Editing a nanobody against a Burkholderiales helix-turn-helix protein

This site on a helix-turn-helix protein from Burkholderiales posed a problem of mixed chemistry. Its strands and loops placed greasy and aromatic side chains among arginines, so a binder had to cover nonpolar surface while accommodating charges that are costly to strip of water. All structures and binding effects described here came from calculation, with nothing measured.

Target sequence: MTINSRSTSAGSQRARILEALALRPHTSYELRRLGCYQCPTRVLELRRMGYDIQTQRVSIWDTEGYRHHGIALYSLAEAHGQRTQ

Starting nanobody: QVQLQESGGGLVQAGGSLRLSCAASGHTSSIFSMGWFRQAPGKEREFVGAINFIVRLTSYADSVKDRFTISRDNAKNTVYLEMNNLKPEDTAVYYCAASESYTLELGIERYYDYWGQGTQVTVSS

Predicted complex (target, then binder):
Amino acid sequence: MTINSRSTSAGSQRARILEALALRPHTSYELRRLGCYQCPTRVLELRRMGYDIQTQRVSIWDTEGYRHHGIALYSLAEAHGQRTQ
Amino acid sequence: QVQLQESGGGLVQAGGSLRLSCAASGHTSSIFSMGWFRQAPGKEREFVGAINFIVRLTSYADSVKDRFTISRDNAKNTVYLEMNNLKPEDTAVYYCAASESYTLELGIERYYDYWGQGTQVTVSS
């Protein structure tokens, strides 16, 4: 099982966030399921590296049927040509 | 609050086409998706198709795929359902629905916060 290696390093989490956001916007809820448990911290680090990640606040429905407000929806506004991970 | 008004329903022969419209008014900036559900007599309401405004993703029920198309007029807060090659089994009341929640699971009825009154579509054989 490889799930622990995906969730343990900040570099791995940043890479997974970038891969996900390259495809489409993702909520912090969705990113947690990809092993990104500290998304605000990782997103701050990516912004400092020059990635233009925008945050919008949205409501979502969880898998148990409860609504959550104020959830971050992250999007990558533009691709950058440099990666420094 | 958001109000939804459907139009375009009516009687059409099998094989024909019909275009439904749903105009949203009120606090429409809070709406992330809109779609269509339908209910035939004696049946549960079922998903037809919807669009997520943020990622511009459309989704359709298998029974209408390749025959129905959803589009949005960005300027008018209006979503359309273009129905082609209609069949008698498409006969139903069609409801427009809108959601203030962000989701990629567009076919889940309880995720929709606002509903129109419905418009009847009748397909004669």

Residues are numbered sequentially along each chain, without an antibody scheme. At the start, the binder's CDR3 supplied most of the interface. Its Tyr102 lay against target Thr27, Val58 and Leu73 and shared a backbone hydrogen bond with target Ser59. Binder Ser101 touched that serine and hydrogen-bonded to target Trp61 and Arg67, while binder Tyr111 rested on Trp61 and binder Asp113 formed a salt bridge with Arg67. Binder Phe32 in CDR1 met target Val58, and binder Val55 in CDR2 met target Arg24.

Each trial edited the reference, meaning the best design so far, and was compared with it. Edits were carried forward only where noted.

Trial 1, Phe32Ala in CDR1, was predicted to be tolerated. The ring had leaned on target Val58, whereas alanine kept no lasting contact. That patch of packing apparently contributed little on balance.

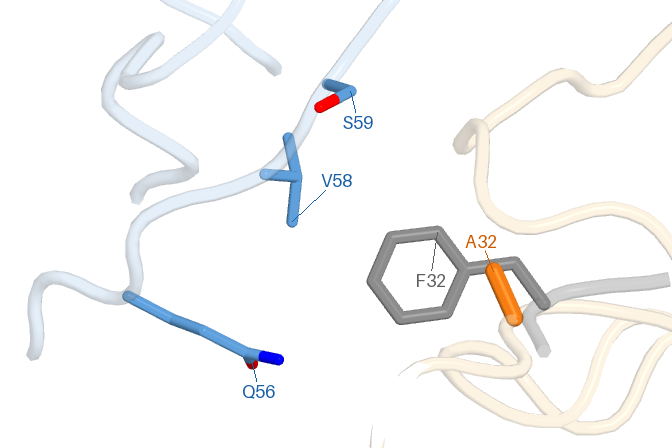
Phe32Ala near target Gln56, Val58 and Ser59, with the old side chain gray, the new one orange and target residues blue, as in all close-ups. Here and below, any dashes link polar atoms that lie close in one sampled model; a bond that most other predictions lack is treated as absent in the text.

In trial 2, Asp113Leu in CDR3 made the modelled interaction weaker. The salt bridge to target Arg67 gave way to a glancing touch, and binder Ser101 lost its packing against target Ser59. Leucine cannot compensate a positive charge, which probably accounted for the cost.

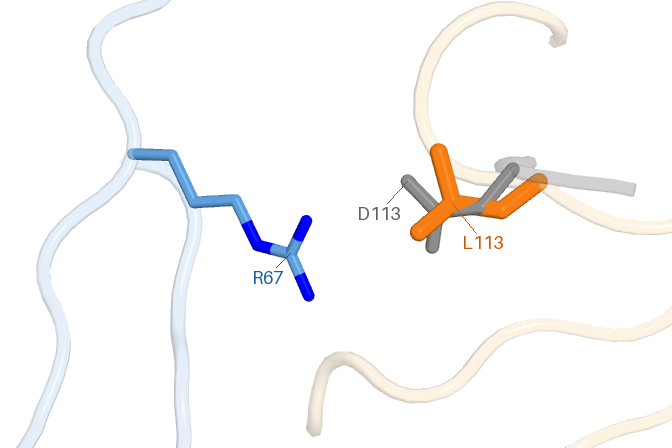
Asp113Leu beside target Arg67.

Leu104Glu, the CDR3 edit of trial 3, left the modelled interaction about unchanged. Leucine had only grazed target Arg24 and Glu30. Glutamate formed a salt bridge with target Arg33 but also pressed against the like-charged Glu30. Binder Tyr102 traded its packing on target Val58 and Leu73 for hydrogen bonds to Arg24 and Glu30, and binder Ser101 gained contact with target Ile60 while losing its bond to Trp61. Gains and losses seemed to cancel.

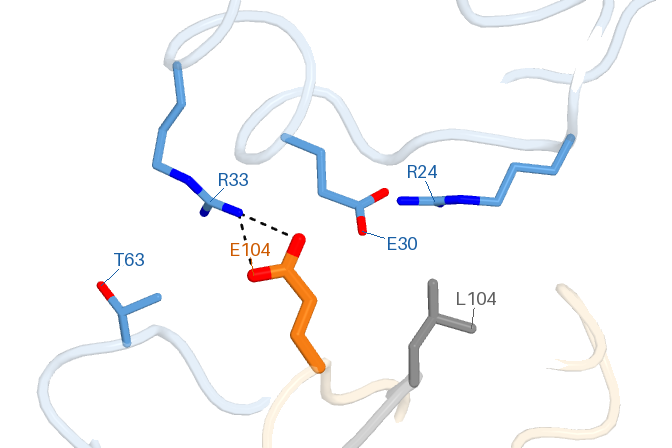
Leu104Glu among target Arg24, Glu30, Arg33 and Thr63.

Trial 4 combined Val55Gly and Arg56Gly in CDR2, and the pair was expected to hurt. The valine's contact with target Arg24 disappeared, while binder position 56 had no consistent partner before or after. Lost packing could explain this, as could a floppier loop with adjacent glycines.

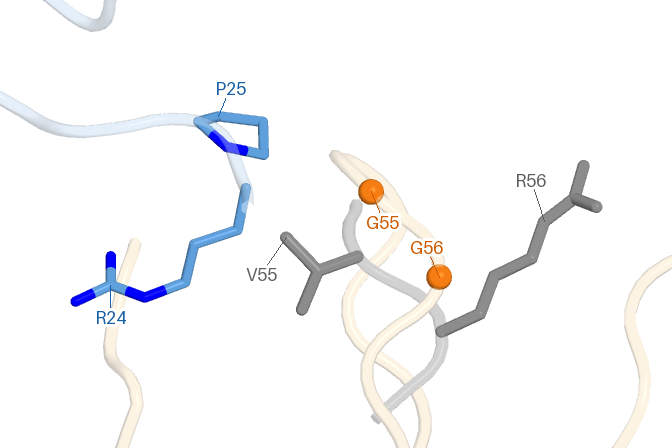
Val55Gly and Arg56Gly near target Arg24 and Pro25.

Tyr102Met and Tyr111Gln, both in CDR3, were predicted to be damaging in trial 5. One tyrosine had covered target Thr27, Val58 and Leu73, and the other target Trp61. Without them, the binder could not be placed reliably. Flexible chains may have been poor substitutes for flat rings, although the blame could not be divided between the edits.

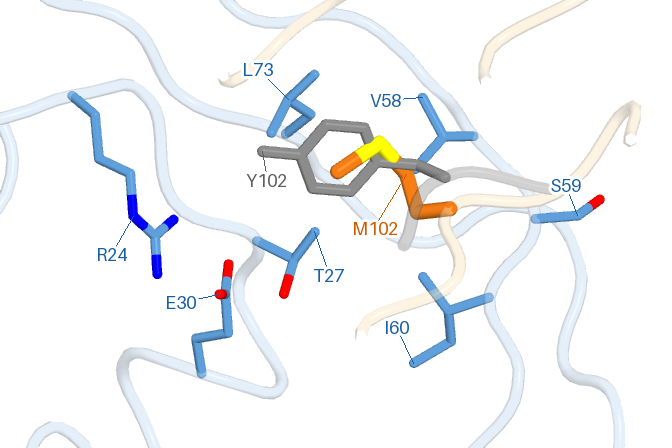
Tyr102Met with target Arg24, Thr27, Glu30, Val58, Ser59, Ile60 and Leu73.

With Arg110Val and Tyr111Leu in CDR3, trial 6 made the modelled interaction much weaker. The arginine had brushed target Trp61 and Gly65, and the tyrosine had lain against Trp61. The edited binder had no dependable position, so its contacts could not be read. Branched aliphatic groups may have suited the tryptophan less well, but either edit could have been responsible.

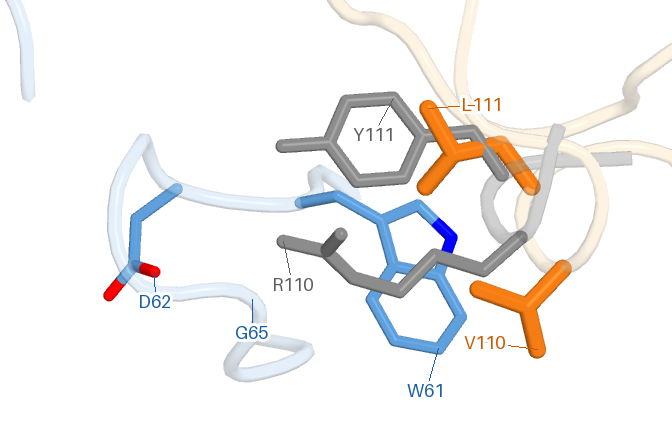
Arg110Val and Tyr111Leu near target Trp61, Asp62 and Gly65.

Trial 7 made the CDR3 edit Arg110Lys, which was expected to be neutral. Lysine settled against target Trp61, which arginine had only skimmed along with Gly65. Both are long and positively charged, so they plausibly served alike, and the closer contact brought no evident benefit.

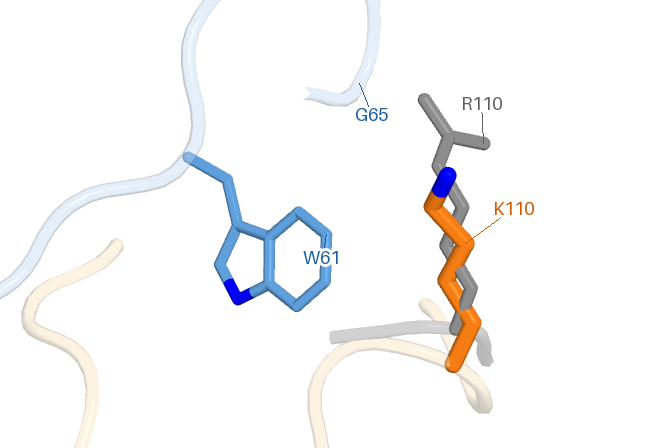
Arg110Lys beside target Trp61 and Gly65.

Phe32Tyr in CDR1 was predicted to be tolerated in trial 8. Tyrosine kept the contact with target Val58, although binder Ser101 no longer sat against target Ser59. Together with the alanine result, this suggested a forgiving position.

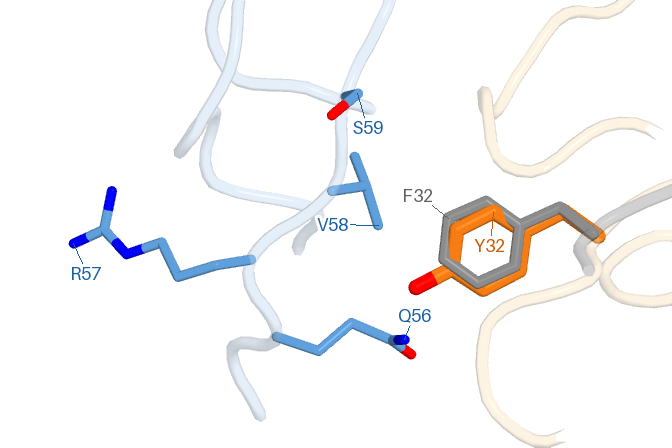
Phe32Tyr alongside target Gln56, Arg57, Val58 and Ser59.

In trial 9, Ser101Asp in CDR3 was expected to hurt. Aspartate kept the serine's contact with target Ser59 and hydrogen bond to Trp61, added packing against Trp61, and turned the hydrogen bond with target Arg67 into a salt bridge. These contacts did not explain the result. Possibly the carboxylate was costly to desolvate, or competed with binder Asp113 for the same arginine.

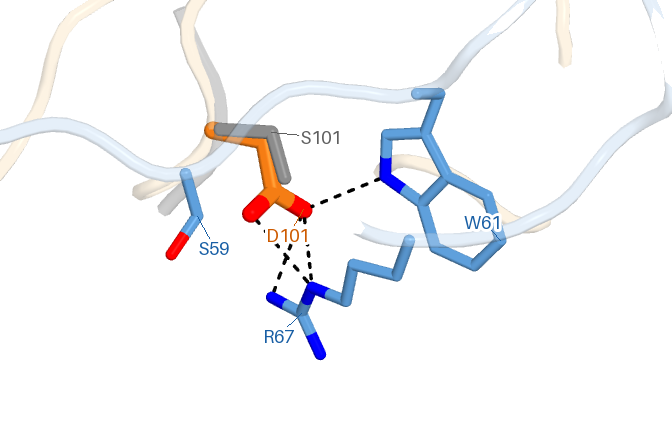
Ser101Asp with target Ser59, Trp61 and Arg67.

The CDR3 edit Tyr111Arg weakened the modelled interaction in trial 10. Both side chains lay against target Trp61, so no contact was obviously lost. Arginine can stack on tryptophan, but a rigid, neutral ring may have fitted better. That reading also agreed with the earlier paired edits to glutamine and leucine.

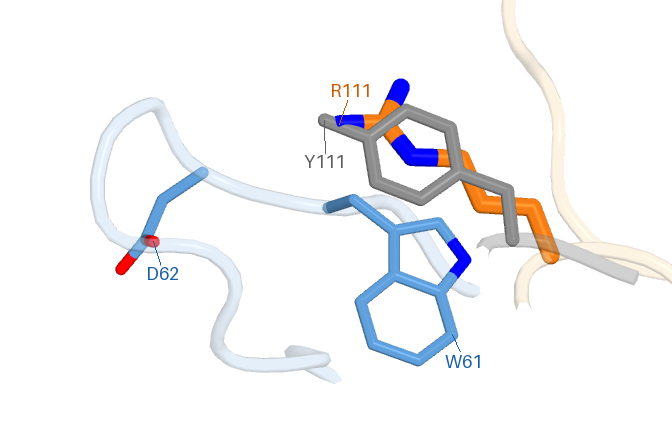
Tyr111Arg next to target Trp61 and Asp62.

Trial 11, Tyr102Phe in CDR3, made the modelled interaction stronger and became the reference. Phenylalanine retained the contact with target Thr27 and the backbone bond to Ser59, though packing against Val58 and Leu73 was not seen in this model. The contacts alone offered no reason for a gain. Removing the hydroxyl may have spared the cost of partly burying a polar group while preserving the ring.

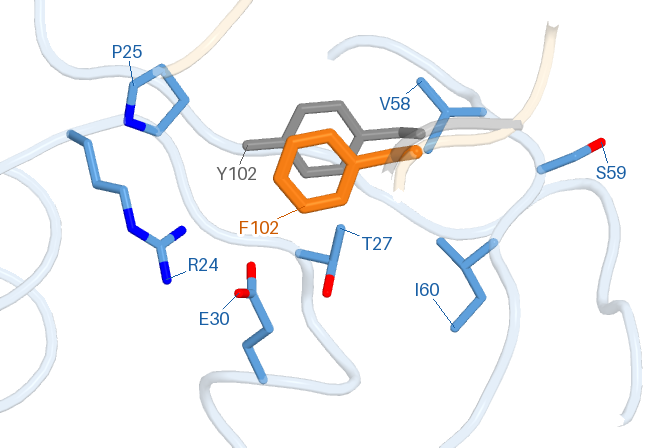
Tyr102Phe with target Arg24, Pro25, Thr27, Glu30, Val58, Ser59 and Ile60.

Asp113Met in CDR3 was predicted to be severely damaging in trial 12. Aspartate had paired with target Arg67, and with methionine no trustworthy arrangement of the complex emerged. As with leucine, a nonpolar replacement probably left the arginine without its counter-charge.

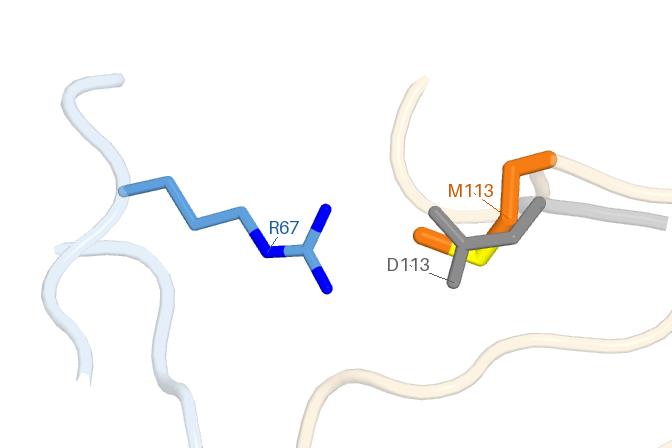
Asp113Met beside target Arg67.

Trial 13 introduced Val55Glu in CDR2, and the modelled interaction became far weaker. Glutamate still lay against target Arg24 and even formed a salt bridge with it, so the contacts did not account for the drop. Exposed salt bridges often yield little, and the compact, nonpolar valine may have better suited the arginine's hydrocarbon stem. The glycine variant was consistent with that idea.

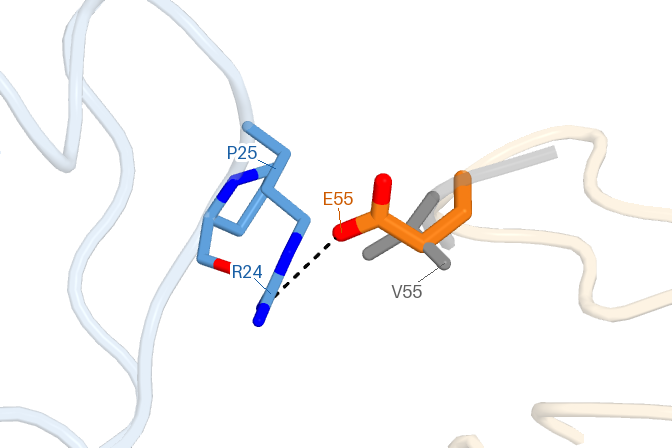
Val55Glu near target Arg24 and Pro25.

Trial 14 paired Phe32Asn in CDR1 with Phe102Met in CDR3, a combination expected to hurt badly. The rings had touched target Val58 and Thr27, respectively, and afterward the binder's placement was uncertain. Because position 32 had accepted alanine, suspicion fell more on position 102, though this trial could not establish that.

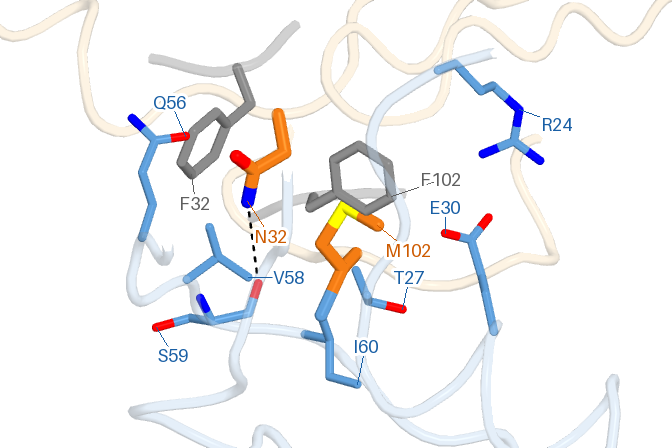
Phe32Asn and Phe102Met with target Arg24, Thr27, Glu30, Gln56, Val58, Ser59 and Ile60.

In trial 15, Ser101Gln and Phe102Leu in CDR3 were predicted to be highly damaging. The original residues had held the target strand around Ser59, with the serine also bonding to target Trp61 and Arg67. The edited design could not be positioned with confidence. Glutamine may have been too long, leucine may have lacked the necessary flat surface, or both.

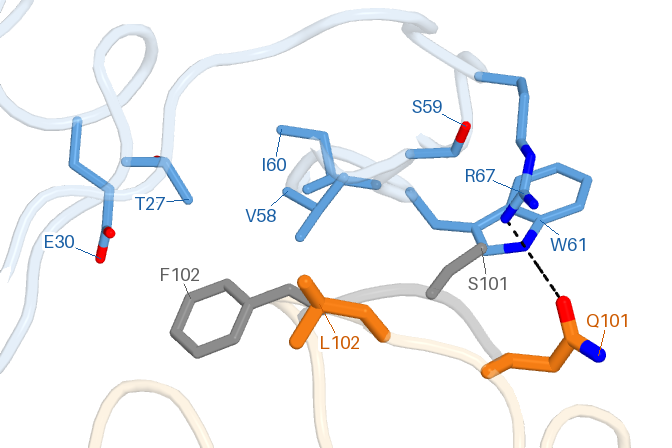
Ser101Gln and Phe102Leu with target Thr27, Glu30, Val58, Ser59, Ile60, Trp61 and Arg67.

Glu100Leu in CDR3 was expected to help in trial 16, and was carried forward into the reference. Glutamate had made only fleeting contact with target Arg67, and leucine had no persistent target partner. Any benefit was therefore probably indirect, perhaps from a better-supported loop or the removal of a poorly paired charge.

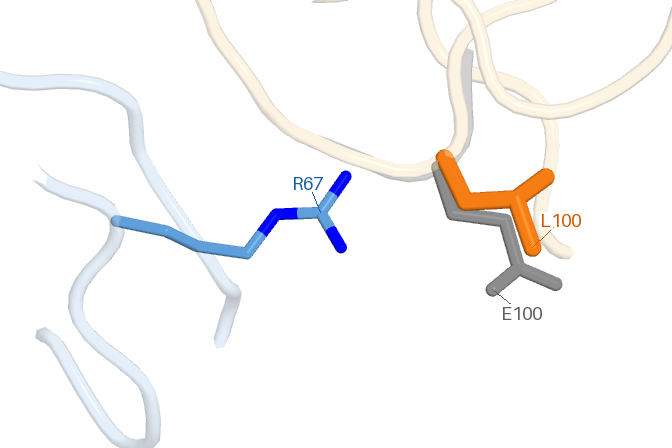
Glu100Leu near target Arg67.

Trial 17 joined Phe32Leu in CDR1 with Asn52Gln in CDR2. The pair was predicted to be advantageous and became the reference. Leucine maintained the contact with target Val58, while binder position 52 had no regular target contact either way. Binder Ile54 now reached target Leu73, and binder Val55 reached target Pro25. In CDR3, Ser101 gained a hydrogen bond to target Trp61 and lost contact with Ile60, while Phe102 lost a backbone bond to that tryptophan and Thr103 stopped resting on it. Closer seating of CDR2 may have supplied the gain, but neither edit could be credited alone.

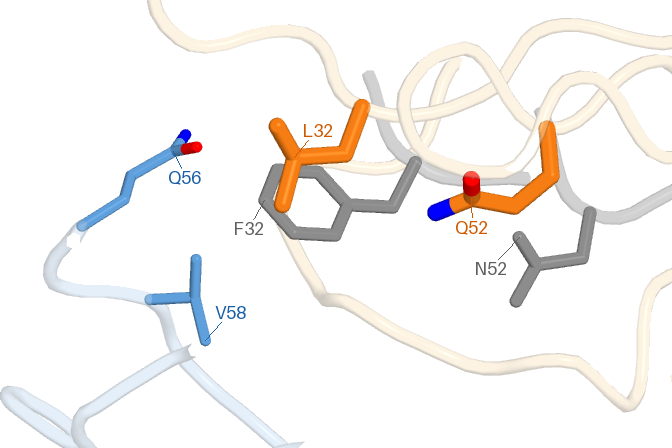
Phe32Leu and Asn52Gln with target Gln56 and Val58.

The best design overall thus carried Phe32Leu, Asn52Gln, Glu100Leu and Tyr102Phe. Its modelled interaction was far stronger than that of the starting nanobody, although confidence in the predicted interface was only moderate.

Final nanobody: QVQLQESGGGLVQAGGSLRLSCAASGHTSSILSMGWFRQAPGKEREFVGAIQFIVRLTSYADSVKDRFTISRDNAKNTVYLEMNNLKPEDTAVYYCAASLSFTLELGIERYYDYWGQGTQVTVSS

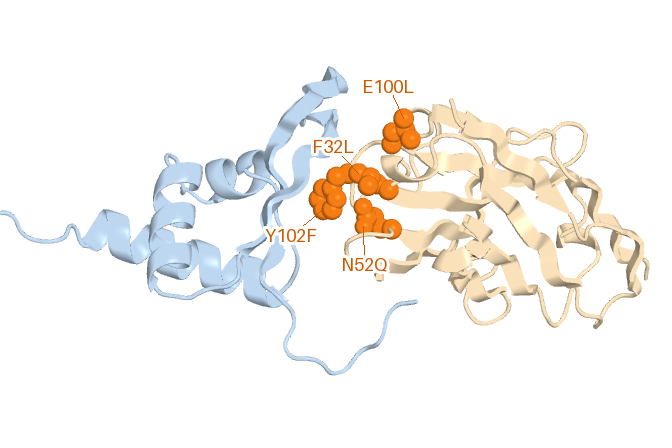
The whole final complex, with the target pale blue, the binder pale orange and side chains that differ from the start as orange spheres.

For this target, the predictions favored an interface centered on CDR3. Binder position 102 did best with phenylalanine, which in the final model covered target Thr27, Val58 and Leu73 while its backbone bonded to Ser59. Position 101 suited a small, neutral serine bonding to target Trp61 and Arg67, position 111 a tyrosine against Trp61, and position 113 an aspartate paired with Arg67. In CDR2, nonpolar Ile54 and Val55 covered target Pro25, Leu73 and Arg24. Leucine was preferred to glutamate at binder position 100, whereas positions 32, 104 and 110 allowed some latitude.

The predictions argued against nonpolar replacements for binder Asp113, against arginine at 111, and against glycines at 55 and 56 together. Nonaromatic residues at 102 also looked risky, although they were only tried alongside other edits. Nor was a nearby target arginine reason enough to add an acid: at binder positions 55 and 101, the new salt bridges formed, yet the modelled interaction got weaker.